The target is dihydrofolate reductase from Sciscionella, an enzyme that reduces dihydrofolate to tetrahydrofolate.

Target sequence: MTEIGLVAAVAENGVLGDRGGMPWKLPGDLARFKRFTLGHPIIMGRRTFESIGRPLPGRRNLVLSMGSGDPRVEWFSSLDQAVAAAGPGRAFVIGGATVYRAALPFADLVHLTRVHASPEGDTVWEPDLSAFTLAESTRYTEDEIPCTVELYRR

Starting nanobody: EVQLLESGGGLVQPGGSLRLSCAASGRISNIYSMAWFRQAPGKERELVSEITDDGRTYYADSVKGRFTISRDNSKNTLYLQMNSLKPEDTAVYYCNALVANGYIFRNYWGQGTLVTVSS

The site includes a pocket lined by target Val7, Ala8, Ala9, Asp29 and Phe33, hydrophobic surface at target Leu30, Ile52 and Leu56, and the basic target residues Lys34, Arg54 and Arg59. Numbering is sequential along each chain, not by an antibody scheme.

All structures and outcomes here come from computational prediction, not from an assay. Each trial makes one or more swaps in the parent, the best nanobody so far.

## Trial 1: Arg27Asn

What does Arg27Asn do in CDR1, where the arginine forms a salt bridge with target Glu144? The swap is predicted to be neutral, so the parent stays. The asparagine hydrogen-bonds to target Lys25, perhaps trading one polar contact for another of similar worth.

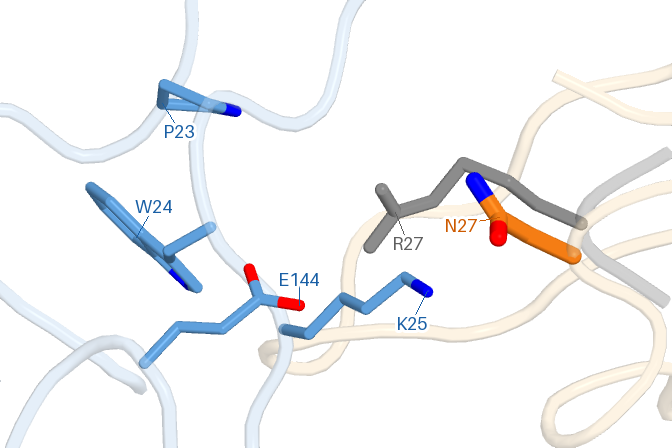
Arg27Asn near target Lys25 and Glu144, with the old side chain gray, the new one orange and target residues blue. Dashes in these pictures mark polar contacts in a single prediction; only those that persist from model to model count as bonds in the text.

## Trial 2: Arg106Lys

How does Arg106Lys fare in CDR3, where the arginine rests on target Gly20? Predicted affinity is higher, and the swap is kept. The lysine only grazes target Gly20 and Met22, while binder Tyr32 gains contact with target Pro57. These contacts do not clearly explain the gain.

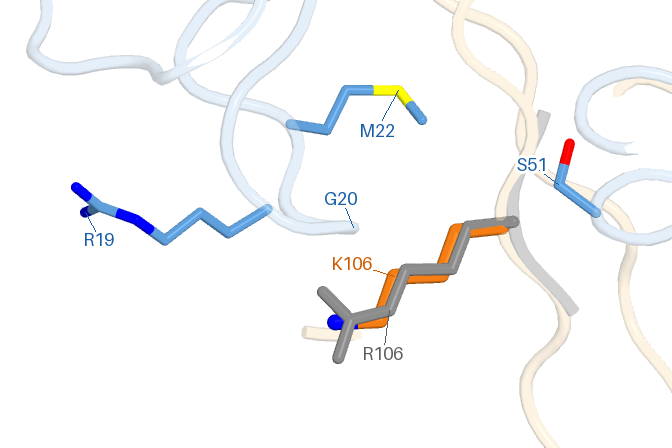
Arg106Lys beside target Gly20 and Met22.

## Trial 3: three tyrosines

What follows from Tyr32Gln+Tyr58Thr+Tyr103Phe? Binder Tyr32 lies against target Leu30, Lys34, Leu56 and Pro57 and hydrogen-bonds to target Arg59. Binder Tyr58 meets target Pro57 and Gly58, and binder Tyr103 occupies the pocket.

Computed binding goes down sharply, and the parent stays. The variant cannot be placed reliably. Losing two aromatic rings may be responsible, but no swap is isolated.

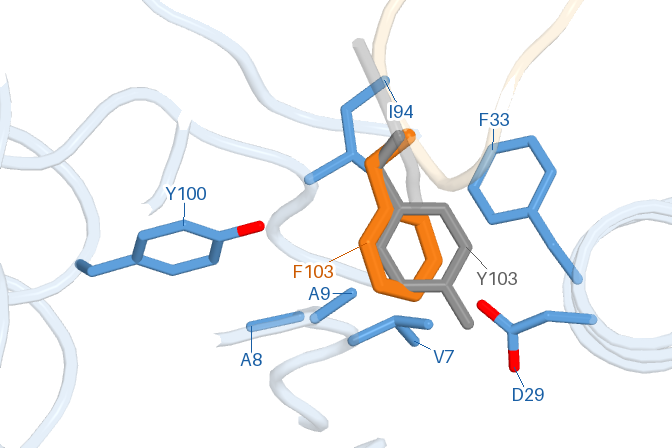
Tyr103Phe among target Val7, Ala9, Asp29 and Phe33.

## Trial 4: Glu50Met

What happens with Glu50Met, at a CDR2 glutamate that pairs with target Arg54 and touches target Pro57? The variant is predicted to bind far more weakly and is dropped. No dependable pose emerges, plausibly because methionine cannot balance the arginine's charge.

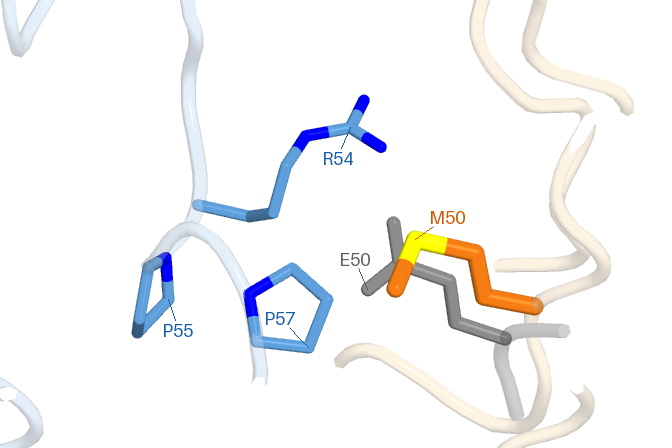
Glu50Met near target Arg54 and Pro57.

## Trial 5: Tyr32Trp

How does Tyr32Trp affect the CDR1 ring that spans target Leu30 and Leu56 and hydrogen-bonds to target Arg59? Predicted affinity is lower, so tyrosine stays. Tryptophan reaches target Phe33, but the hydrogen bond to target Arg59 disappears, as does one from the binder's Gly102 backbone to target Asp29. The added bulk probably cannot repay those losses.

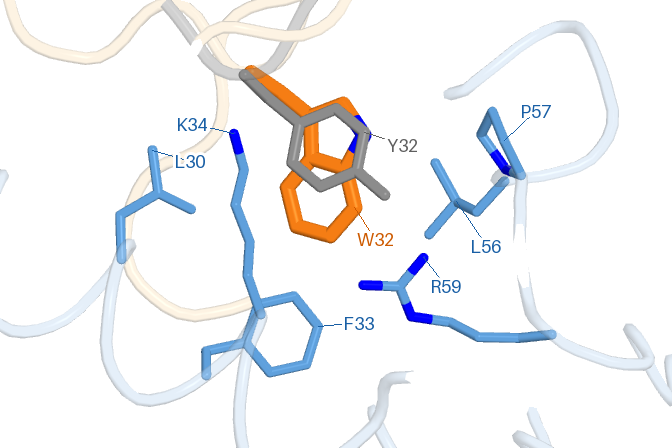
Tyr32Trp among target Leu30, Phe33, Lys34 and Arg59.

## Trial 6: positions 27, 98 and 103

What comes of Arg27Gly+Leu98Phe+Tyr103Arg? Binder Arg27 brushes target Lys25 and Glu144, binder Leu98 sits against target Ile52 and Arg54, and binder Tyr103 fills the pocket.

The set is predicted to be strongly deleterious and is discarded. Its placement is uncertain. A charge in the largely nonpolar pocket or crowding near target Arg54 could be to blame.

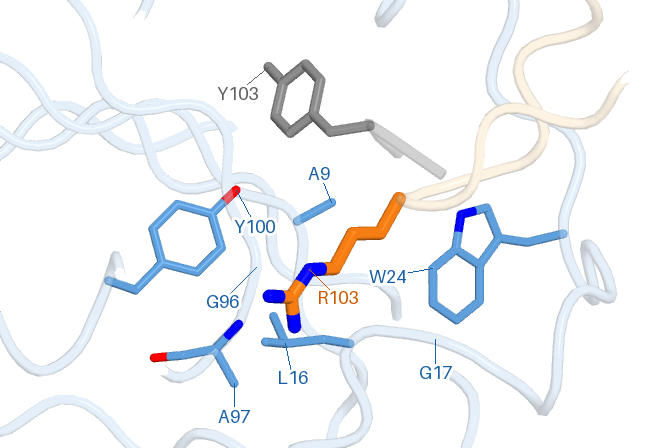
Tyr103Arg, with the variant laid onto the parent's pose, near target Ala9, Gly17 and Trp24.

## Trial 7: Asn96Gln

Does Asn96Gln matter, at a CDR3 amide that hydrogen-bonds to target Arg54? Predicted affinity is much lower, and asparagine remains. The variant has no trustworthy pose. Glutamine offers the same amide one carbon farther out, which suggests that reach is tightly constrained here.

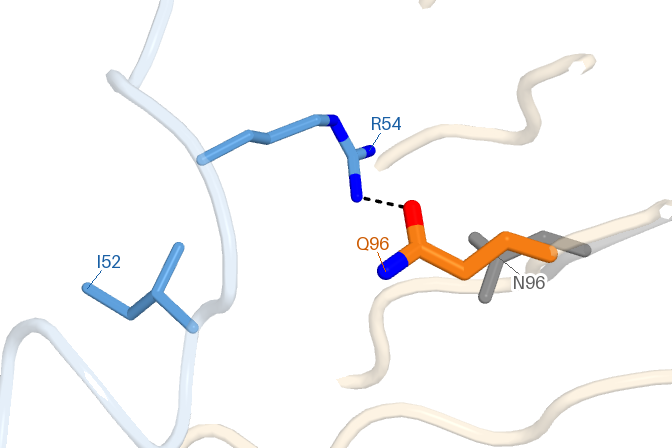
Asn96Gln beside target Ile52 and Arg54.

## Trial 8: three aromatic positions

What about Tyr32His+Tyr103His+Phe105Asp? The two tyrosines engage target Arg59 and the pocket respectively, while binder Phe105 nestles among target Phe33, Ile52 and Leu56.

Computed binding goes down steeply, leaving the parent unchanged. No reliable complex is modelled. Burying aspartate among hydrophobic residues is probably costly, though either histidine may contribute.

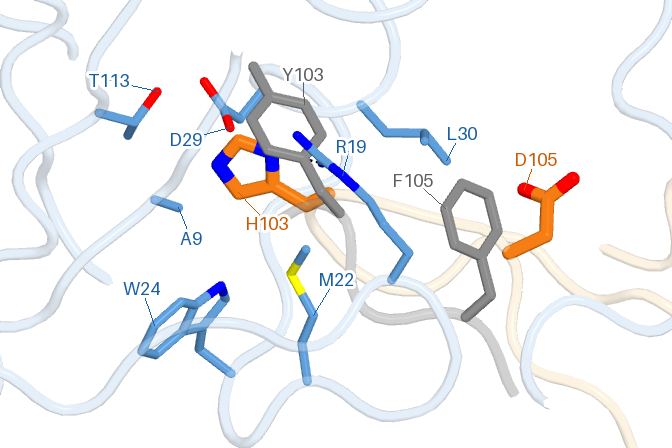
Tyr103His+Phe105Asp with target Ala9, Met22, Trp24 and Asp29.

## Trial 9: Ala100Leu

What does Ala100Leu do in CDR3, where the alanine scarcely reaches target Met22 and Leu30? The variant is predicted to bind more tightly and becomes the parent. Leucine presses against target Leu30 and Phe33, likely filling spare hydrophobic space. Hydrogen bonds also appear from binder Asn30 to target Asp29 and from binder Tyr103 to target Arg32.

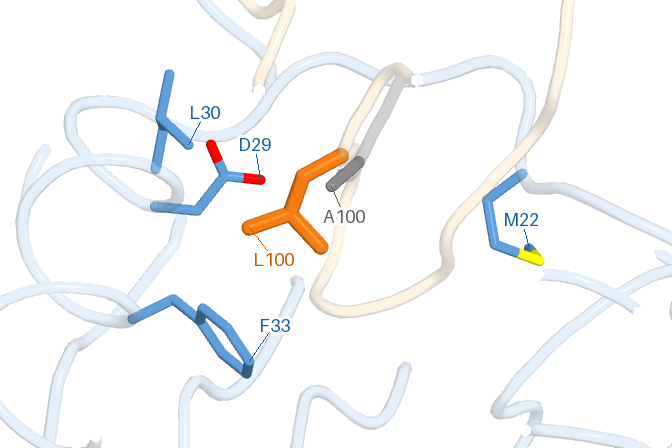
Ala100Leu near target Met22, Leu30 and Phe33.

## Trial 10: positions 52, 56 and 99

How does Thr52Glu+Arg56Asp+Val99Thr fare? In CDR2, the threonine skims target Pro57 and the arginine skims target Leu38 and Gly58. The CDR3 valine has no lasting contact.

Computed binding goes up, and all three swaps carry forward. Binder Glu52 forms salt bridges with target Lys34 and Arg59, and binder Asp56 and Asp54 also pair with that lysine. Binder Thr99 finds no steady partner. Charge complementarity is the likely reason, although no single swap can be credited.

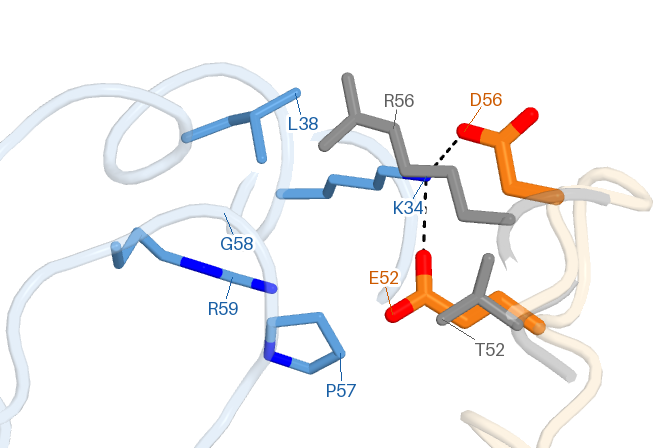
Thr52Glu+Arg56Asp near target Lys34, Pro57 and Arg59.

## Trial 11: positions 32, 56 and 103

What results from Tyr32Ala+Asp56Asn+Tyr103Phe? Binder Tyr32 now contacts target Leu30, Phe33 and Arg59, binder Asp56 pairs with target Lys34, and binder Tyr103 hydrogen-bonds to target Asp29.

Predicted affinity is far lower, so none is kept. Alanine retains only target Leu30, asparagine loses the salt bridge, and phenylalanine sits in the pocket without the hydrogen bond. Any of these losses may contribute.

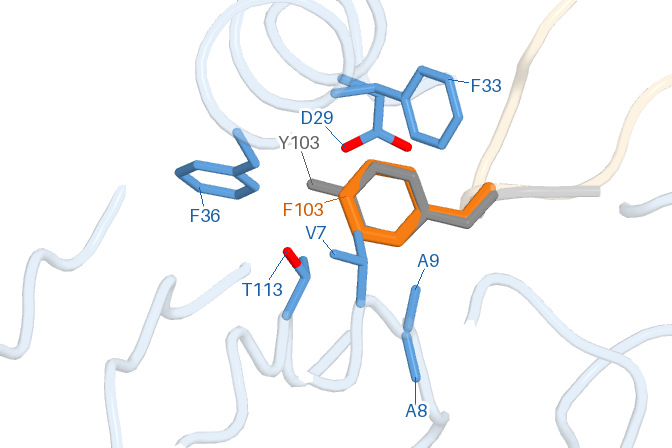
Tyr103Phe among target Ala8, Asp29, Phe33 and Thr113.

## Trial 12: Arg27Phe

What does Arg27Phe change, now that the arginine leans on target Pro23 and hydrogen-bonds to its backbone? Computed binding is about the same, and the parent stays. The ring also lies on that proline, which binder Asn101 now touches too. Like trial 1, this suggests a tolerant position.

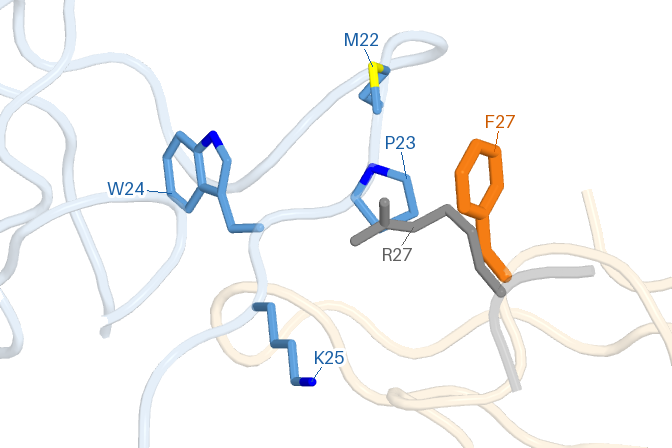
Arg27Phe beside target Pro23 and Lys25.

## Trial 13: Tyr32Ser

What is the effect of Tyr32Ser, given the tyrosine's contacts with target Leu30, Phe33 and Arg59? The swap is predicted to be highly deleterious and is dropped. Serine touches only target Leu30, and binder Ile104 loses target Gly17. The ring apparently both packs and carries the hydroxyl out to target Arg59.

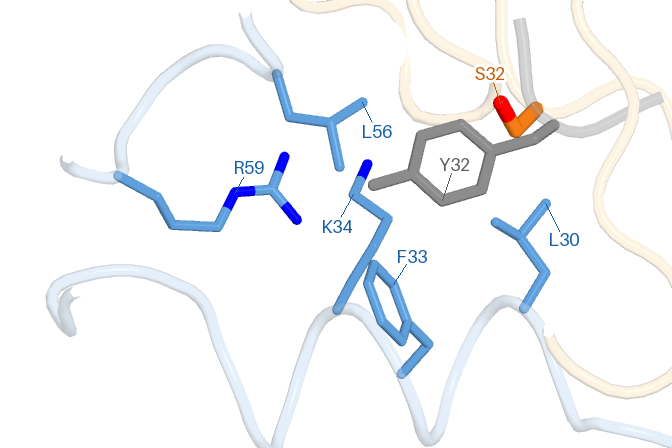
Tyr32Ser near target Leu30, Phe33 and Arg59.

## Trial 14: Phe105Trp

How does Phe105Trp play out, where the ring contacts target Phe33, Ser51, Ile52 and Leu56? Predicted affinity is essentially unchanged, so phenylalanine remains. Tryptophan keeps the same partners, implying room for a larger hydrophobic ring but little reward.

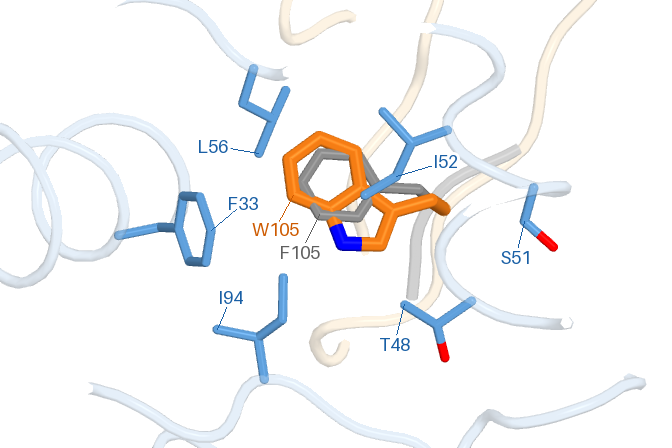
Phe105Trp among target Phe33, Ile52 and Leu56.

## Trial 15: positions 30, 102 and 107

What does Asn30Lys+Gly102Asp+Asn107Ser do? Binder Asn30 lightly touches target Met22, Lys25 and Leu30, and binder Gly102 grazes target Ala9, Leu26 and Asp29. Binder Asn107 hydrogen-bonds to target Arg54 and the backbone of target Ser51 and Ile52.

This variant is predicted to bind much more weakly and is set aside. Its pose is unresolved. The new aspartate might repel target Asp29, or serine might be too short for those hydrogen bonds, but the effects cannot be separated.

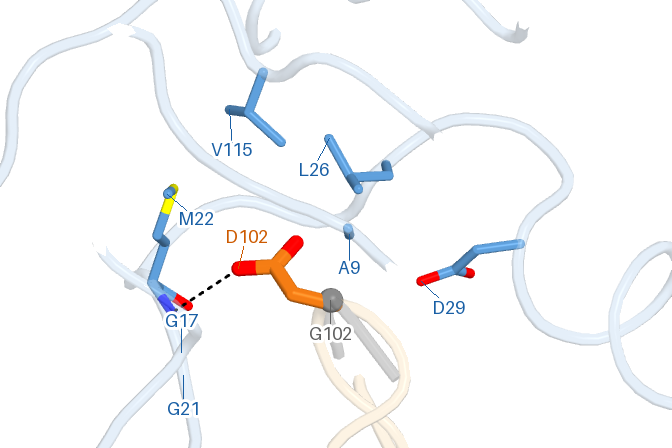
Gly102Asp near target Ala9, Leu26 and Asp29.

## Trial 16: Phe105Tyr

What happens when Phe105Tyr adds a hydroxyl to the ring lying among target Phe33, Ile52 and Leu56? Computed binding goes down, and the parent stands. Tyrosine loses target Leu56 and meets target Thr48 and Ile94. Since tryptophan fits, polarity is a likelier cause than bulk.

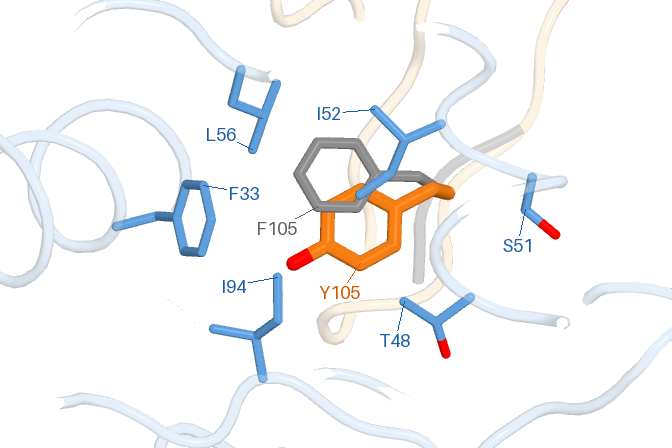
Phe105Tyr among target Phe33, Thr48, Leu56 and Ile94.

## Trial 17: Leu100Ala

What does Leu100Ala do, where the leucine covers target Leu30 and Phe33? Predicted affinity is lower, so leucine stays. Alanine hardly reaches target Leu30, binder Asp53 loses that residue, and binder Phe105 loses target Leu56. This supports the packing explanation from trial 9.

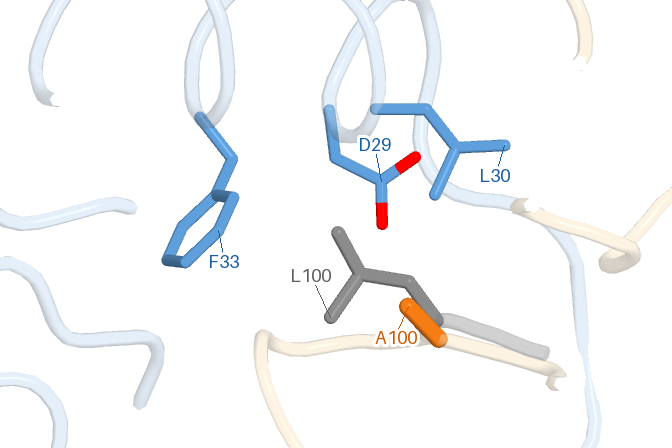
Leu100Ala beside target Leu30 and Phe33.

## What this target wants

The best design carries Thr52Glu+Arg56Asp+Val99Thr+Ala100Leu+Arg106Lys. Its predicted affinity is far higher than the starting nanobody's, and its interface is modelled with confidence.

Final sequence: EVQLLESGGGLVQPGGSLRLSCAASGRISNIYSMAWFRQAPGKERELVSEIEDDGDTYYADSVKGRFTISRDNSKNTLYLQMNSLKPEDTAVYYCNALTLNGYIFKNYWGQGTLVTVSS

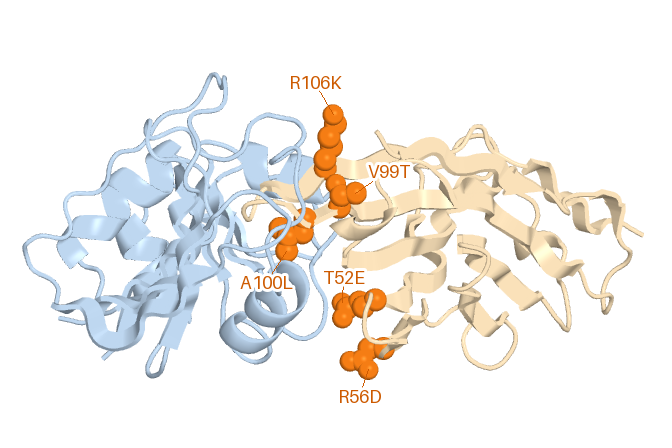
The final complex, with the target pale blue, the binder pale orange and side chains that differ from the start as orange spheres.

The predictions favor hydrophobic CDR3 side chains around target Phe33: leucine at binder position 100 and phenylalanine or tryptophan at 105. Binder Tyr103 fills the pocket, though it is never swapped alone. At binder position 32, tyrosine's combination of ring and hydroxyl is preferred to tryptophan or serine.

They also favor acidic and polar partners for the basic patch. Binder Glu50, Asn96 and Asn107 surround target Arg54, while binder Glu52 and Asp56, introduced together, engage target Lys34. Lysine is preferred to arginine at binder position 106 for unclear reasons, and position 27 tolerates both single swaps tried.

The binder changes they disfavor are removing the charge at 50, lengthening 96, shrinking 32 or 100, and adding a hydroxyl at 105.